Q: The target is a HEPN domain-containing protein from Eubacteriales, possibly just one domain of it: MAKTRADRKNYKCAFQKHAHTYDNWKNGSDISRRLLLCYCVECGLKCKIMQDNNIYRTSQADTDLEKVLGTHDFRLLLKAVKHAKVYQFKEFKTEYNEVVTAENFHQVCRYCIEQKKGETDSLNEFEKILKAIAEWLKEEI

The starting nanobody, numbered sequentially along its chain, is: QVQLVESGGGLVQAEGSLRLSCLVSGDTRYAVGLGWYRQAPGKQREFVARINFAGGTKYADSVRGRFTISKDNSKKTLYLQMGSLQPEDTAVYYCRLASYGDYWGQGTQVTVSS

Here is the predicted structure of the unmutated complex.
Amino acid sequence: MAKTRADRKNYKCAFQKHAHTYDNWKNGSDISRRLLLCYCVECGLKCKIMQDNNIYRTSQADTDLEKVLGTHDFRLLLKAVKHAKVYQFKEFKTEYNEVVTAENFHQVCRYCIEQKKGETDSLNEFEKILKAIAEWLKEEI
Amino acid sequence: QVQLVESGGGLVQAEGSLRLSCLVSGDTRYAVGLGWYRQAPGKQREFVARINFAGGTKYADSVRGRFTISKDNSKKTLYLQMGSLQPEDTAVYYCRLASYGDYWGQGTQVTVSS
Repeated sequence: MAKTRADRKNYKCAFQKHAHTYDNWKNGSDISRRLLLCYCVECGLKCKIMQDNNIYRTSQADTDLEKVLGTHDFRLLLKAVKHAKVYQFKEFKTEYNEVVTAENFHQVCRYCIEQKKGETDSLNEFEKILKAIAEWLKEEI
Repeated sequence: QVQLVESGGGLVQAEGSLRLSCLVSGDTRYAVGLGWYRQAPGKQREFVARINFAGGTKYADSVRGRFTISKDNSKKTLYLQMGSLQPEDTAVYYCRLASYGDYWGQGTQVTVSS
């Protein structure tokens, strides 16, 4: 199985660069901004997971930790870090009537999928949660 | 929208005490921490103390042992108990909420005379 190696330093660097770009967002689409934030938070959480487990290289991860480091699911990542605040990722439906969760929100951003008509501000609420997590991570990693 | 309103500042003699309050209103569901910063004339704003959502506290070295940060969730109020005040503590004190945005109060003046 081919894997792209990312060690703790790589996750930290990616988090910092993505957070900086997000914080200085001037022009561009909401979808691109949200997608960048998804990667920012994912990288930051993975950095913190490695920090919390006293490892520096992904090769040091046991089987369970390796699975967590391979996910995009924010709920699983938040469960794996120490001292995370509990967030309610309210599920909502896409324009295609498919359910969006913390696991697949990044895909909605990646493919410019809109929320179902009648869903109020669900994309922005998800973004607010992710931004709060990023702000917390700035002090943790 | 989040609003922060500081109060409790004033003029106090050296070695005196003050308690600052910060009333927090609006949507705090995404808050990750509350804190106090201060800015003396001609200086950059500097960190004083913060309390995170889990109750963990951190203090600037210059105030450790003299200042105590606390919060009352039922009153939606952040406090800074300042003891053993010195002229160097003279500044405008700002309440800050860290969240999906960065929110600041208008500040309250603390003046410590010798």

A: All structures and binding outcomes here are computed, not measured.

Q: Imagine a version that differs from the starting design only by Y30I+Y100W. How would its affinity compare?

A: Predicted affinity is lower. In CDR1, Y30 hydrogen-bonds to target E125 and rests against K128 and I129, while Y100 in CDR3 lies against target K128 and K131. Isoleucine cannot make that hydrogen bond, and tryptophan adds bulk. Either may matter, but the variant has no reliable pose. The starting design remains the parent, meaning the best so far.

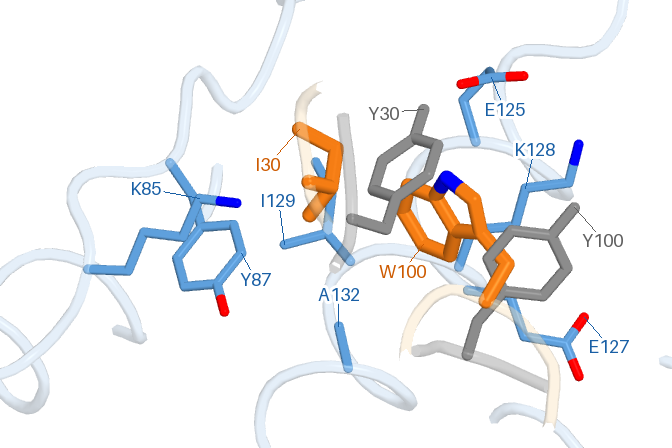
Y30I+Y100W laid onto the parent's pose near target E125, K128 and I129, with old side chains gray, new ones orange and target residues blue. Only one of the repeated predictions is pictured each time, with dashes for its possible hydrogen bonds; only those that persist from model to model count as bonds in the text.

Q: Can R96V+Y100K be regarded as beneficial for engaging the target?

A: No, it is predicted to be detrimental. R96 in CDR3 has no stable contact to lose, but Y100K brings positive charge toward target K128 and K131. Repulsion is plausible, though the variant cannot be placed with confidence.

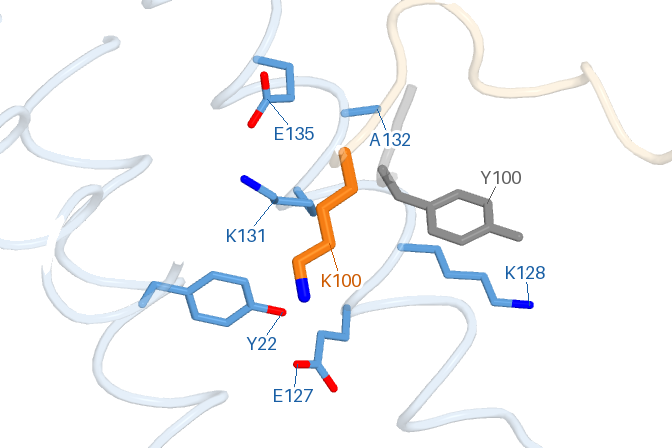
Y100K laid onto the parent's pose near target K128 and K131.

Q: Does V32F+R50G make the binder stickier?

A: No, it is expected to be less sticky. V32 in CDR1 sits against target A132 and W136, where phenylalanine may be too large. Glycine removes the salt bridge from R50 in CDR2 to target E139. No clear binding mode emerges.

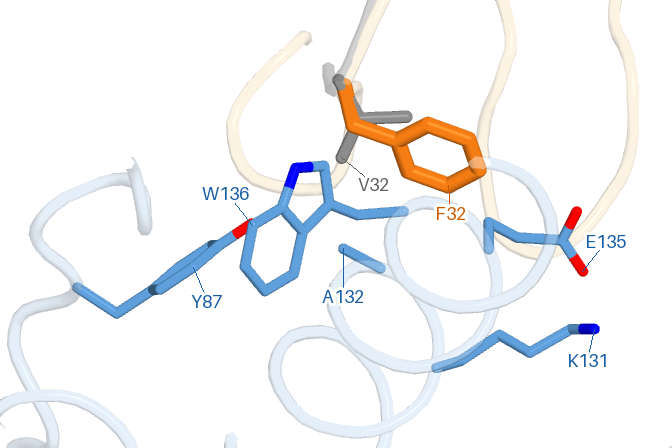
V32F laid onto the parent's pose near target A132 and W136.

Q: How would affinity compare with R96P+Y100F?

A: It is computed to be lower, with an uncertain pose. Phenylalanine keeps the ring that meets target K128 and K131 but lacks the hydroxyl. R96 has no regular partner, yet proline could distort the base of CDR3.

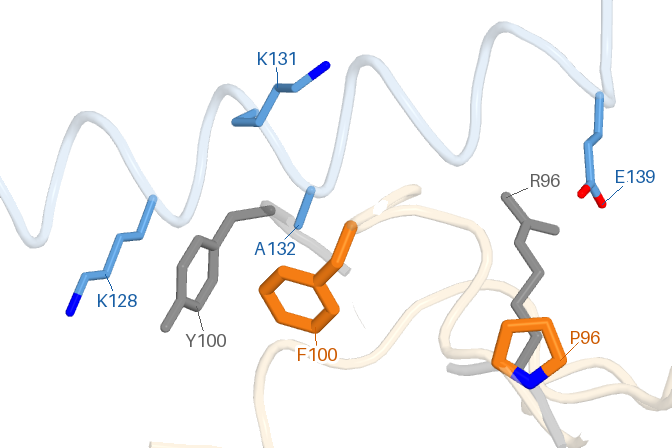
R96P+Y100F laid onto the parent's pose near target K128, K131 and E139.

Q: Is T28A+Y100M beneficial?

A: No, the prediction is unfavorable. T28 in CDR1 only grazes target K85, and methionine replaces the ring beside target K128 and K131 with a flexible, uncharged chain. Without a dependable pose, the cause stays open.

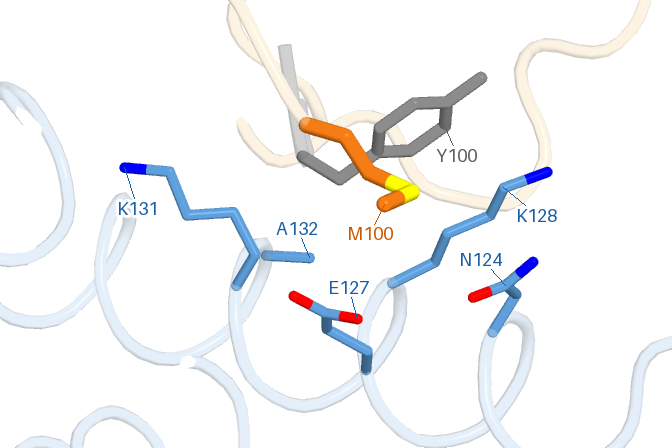
Y100M laid onto the parent's pose near target K128 and K131.

Q: Does A31Q+F53R make it stickier?

A: No, less sticky in the model. The backbone of A31 in CDR1 hydrogen-bonds to target K85, and F53 in CDR2 leans on target A84 and K85. Arginine trades that ring for a positive charge near a lysine, which may be unwelcome. The variant's position is unresolved.

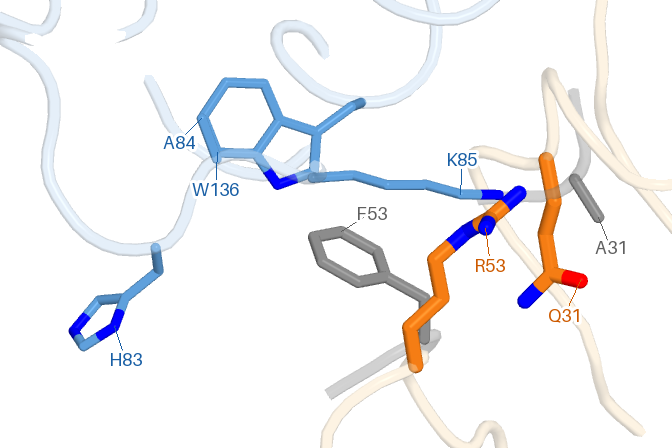
A31Q+F53R laid onto the parent's pose near target A84 and K85.

Q: Imagine the parent with R29E+S99A. What happens to affinity?

A: It is predicted to fall. R29 in CDR1 bonds to target K85 through its backbone, and S99 in CDR3 just brushes target A132 and E135. Reversing the charge near target E125 could hurt, but there is no trustworthy pose to support that.

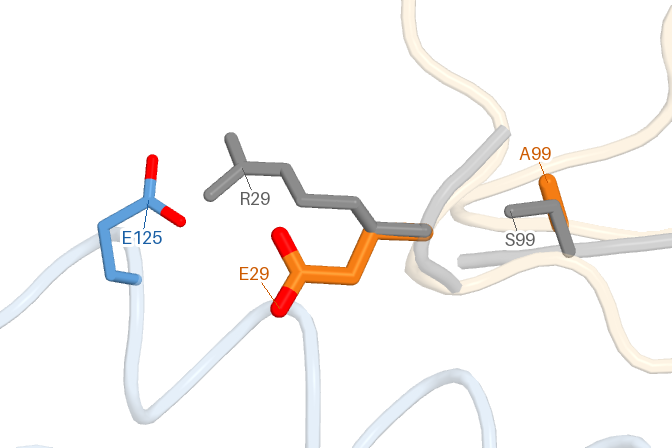
R29E+S99A laid onto the parent's pose, with target E125.

Q: Can G56R+Y100D be regarded as beneficial?

A: Yes, it is predicted to help, and it becomes the parent. Position 56 in CDR2 has no stable contact before or after. D100 keeps the tyrosine's contact with target K128 but loses K131. An acid plausibly suits this lysine-rich patch, although no salt bridge appears there. Meanwhile, binder R96 gains a salt bridge to target E135 and binder V32 settles against that glutamate, though binder D102 now brings a like charge close to it. Neither substitution can be credited alone.

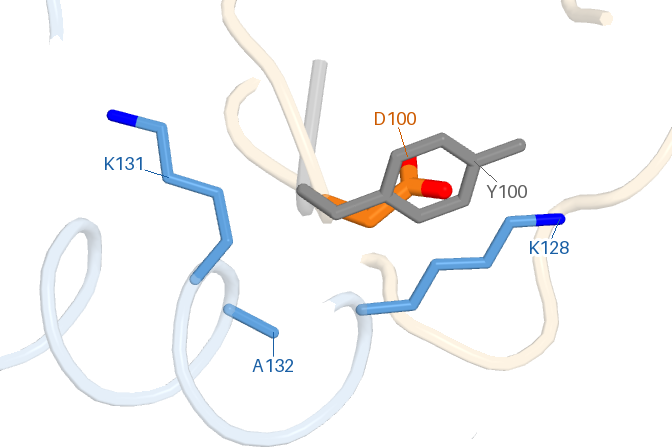
Y100D beside target K128, K131 and A132.

Q: Does G33Y+A54D make this new parent stickier?

A: Yes, it is modelled as stickier, and both substitutions carry forward. Neither old residue has a lasting contact. Y33 in CDR1 now lies against target E139 and hydrogen-bonds to it, as a ring tipped with a hydroxyl is suited to do. D54 in CDR2 only skims target H83. Elsewhere in the binder, R56 meets target H83, D100 gains a backbone hydrogen bond to target K131, and F53 loses a contact with target W136. The tyrosine looks the likelier contributor, but is not tested alone.

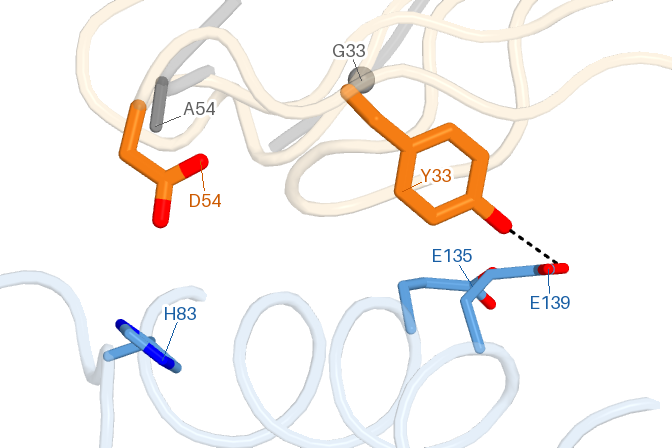
G33Y+A54D with target H83, E135 and E139.

Q: How would a version with A31L+A98Y compare?

A: Its expected affinity is lower, so the parent stays. The binder adopts a different pose, with the backbone hydrogen bond at position 31 moving from target K85 to H20. In CDR3, A98 hardly reaches target E135, whereas Y98 lies against target K12, F15, Q16 and I141 and hydrogen-bonds to the I141 backbone. These new contacts apparently do not make up for leaving the earlier arrangement.

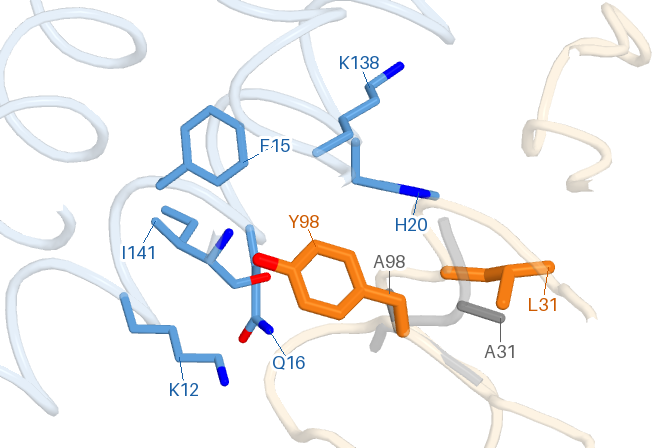
A31L+A98Y with the parent laid onto the new pose, near target K12, F15, Q16, H20 and I141.

Q: Is A98Y+D102S beneficial?

A: No, it is predicted to be strongly detrimental. Serine removes the CDR3 acid near target E135, which should ease repulsion, but tyrosine may overcrowd the place where A98 lightly meets that glutamate. No convincing pose is found.

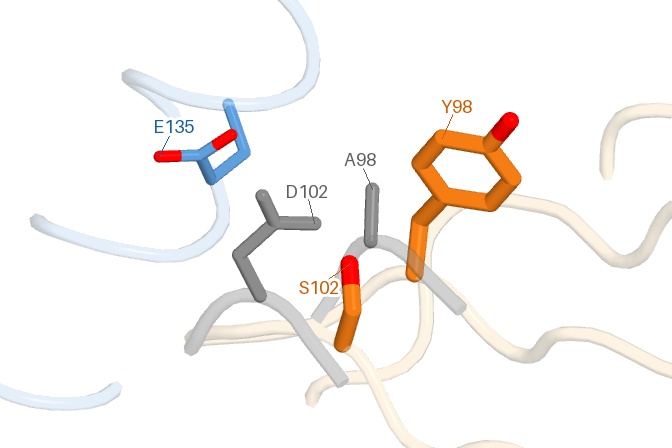
A98Y+D102S with target E135.

Q: Does F53M+S99V make it stickier?

A: No, it is computed to be far less sticky, with no well-defined pose. Methionine removes the ring resting on target K85. Valine puts a branched, nonpolar group where S99 skirts target K131, A132 and E135. Either could disturb the fit.

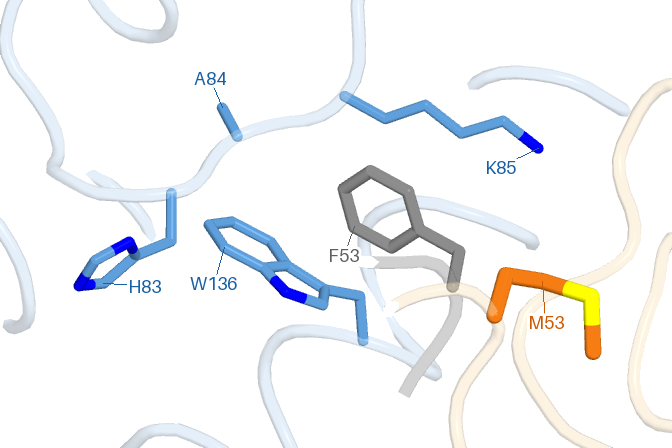
F53M near target A84, K85 and W136.

Q: Imagine T28N+G101R. How would affinity compare?

A: Predicted affinity is much lower. Position 28 has no persistent contact either way. G101 in CDR3 grazes target K131, whereas R101 grazes target Q16 in a shifted pose. The binder loses the R96 salt bridge and V32 contact with target E135, along with the D100 backbone bond to target K131. A long, positive side chain may fit poorly beside that lysine.

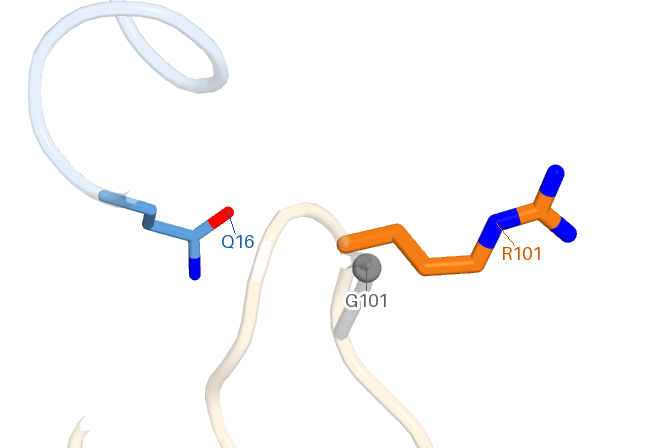
G101R with the parent laid onto the new pose, near target Q16.

Q: Can A31S+D100L be regarded as beneficial?

A: No, the model finds it detrimental. S31 keeps the backbone bond to target K85. L100 lies against target K128, K131 and A132, and binder Y30 also reaches A132. However, the backbone bond to target K131 disappears, as does the salt bridge from binder R96 to target E135. Extra nonpolar contact seems a poor exchange for these polar links.

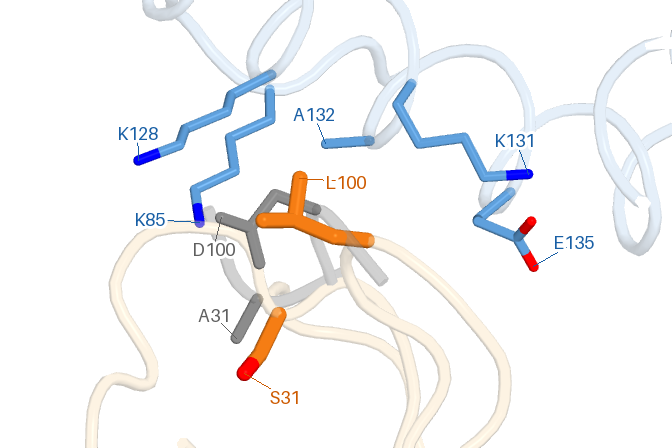
A31S+D100L with target K85, K128, K131, A132 and E135.

Q: Does A31L+N52S make the binder stickier?

A: Yes, it is predicted to be far stickier, and it becomes the parent. L31 keeps alanine's backbone bond to target K85. In CDR2, N52 hydrogen-bonds to target E140, while S52 has no stable contact. These changes do not explain the gain, although the shorter serine may leave E140 free for other partners. Leucine's earlier setback came alongside A98Y, so it need not have been the cause.

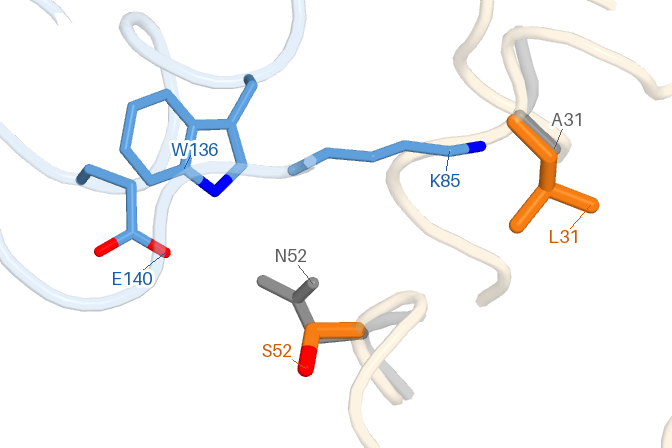
A31L+N52S with target K85, W136 and E140.

Q: How would affinity compare with T57I+A98Y?

A: It is expected to be far lower. Position 57 in CDR2 makes no regular contact as either residue. Y98 presses against target E139, where A98 only brushes E135, and may crowd the binder's other residues around these acids. Every variant containing A98Y fares worse, which suggests a poor fit, though it always comes with another substitution.

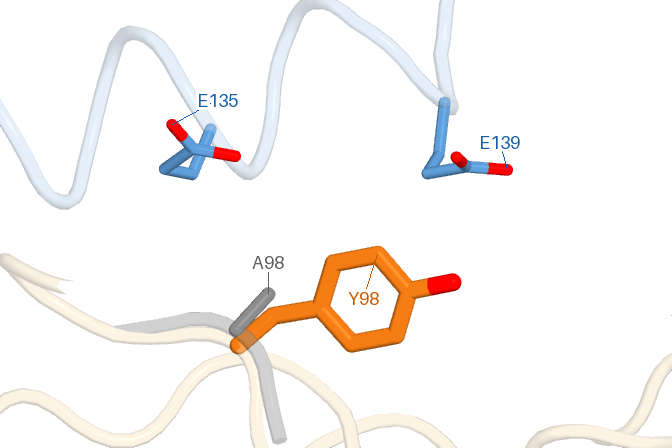
A98Y with target E135 and E139.

Q: Which design is best overall?

A: The one carrying A31L+G33Y+N52S+A54D+G56R+Y100D. It has a confidently modelled interface and is predicted to bind far better than the start: QVQLVESGGGLVQAEGSLRLSCLVSGDTRYLVYLGWYRQAPGKQREFVARISFDGRTKYADSVRGRFTISKDNSKKTLYLQMGSLQPEDTAVYYCRLASDGDYWGQGTQVTVSS

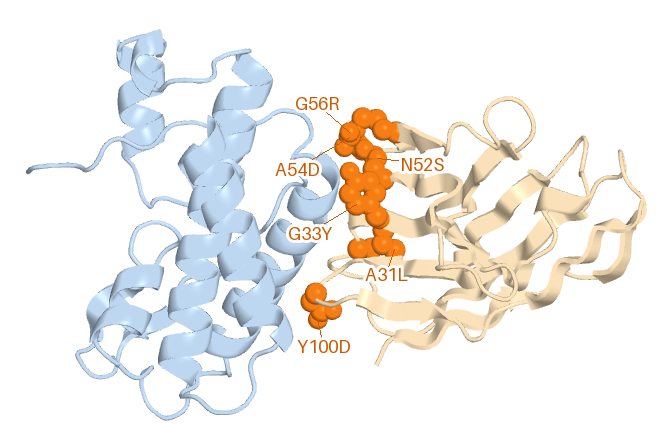
The whole final complex, with the target pale blue, the binder pale orange and side chains that differ from the start as orange spheres.

Q: What does this target want from a binder?

A: The predictions favor arginines facing the target's acidic stretch, with binder R96 pairing with E135 and E139, R50 with E139, and R56 with E140. Binder Y33 adds a ring against target W136 and E139 and a hydrogen bond to E140, while compact V32 fits against target A132, E135 and W136.

Along the same helical face, binder Y30 hydrogen-bonds to target E125 and covers K128 and I129, and binder R29 forms a salt bridge to E125 despite lying near K128. An aspartate at binder position 100 appears to suit target K128 and K131. In the target's loop, K85 takes backbone hydrogen bonds from binder R29 and L31 and supports the ring of F53, while H83 meets binder R56.

The predictions lean toward serine at binder position 52 and against bulk at 32, 98 and 101, a positive or nonpolar residue at 100, and removing the ring at 30 or 53. Because every step pairs substitutions, these individual preferences remain inferences.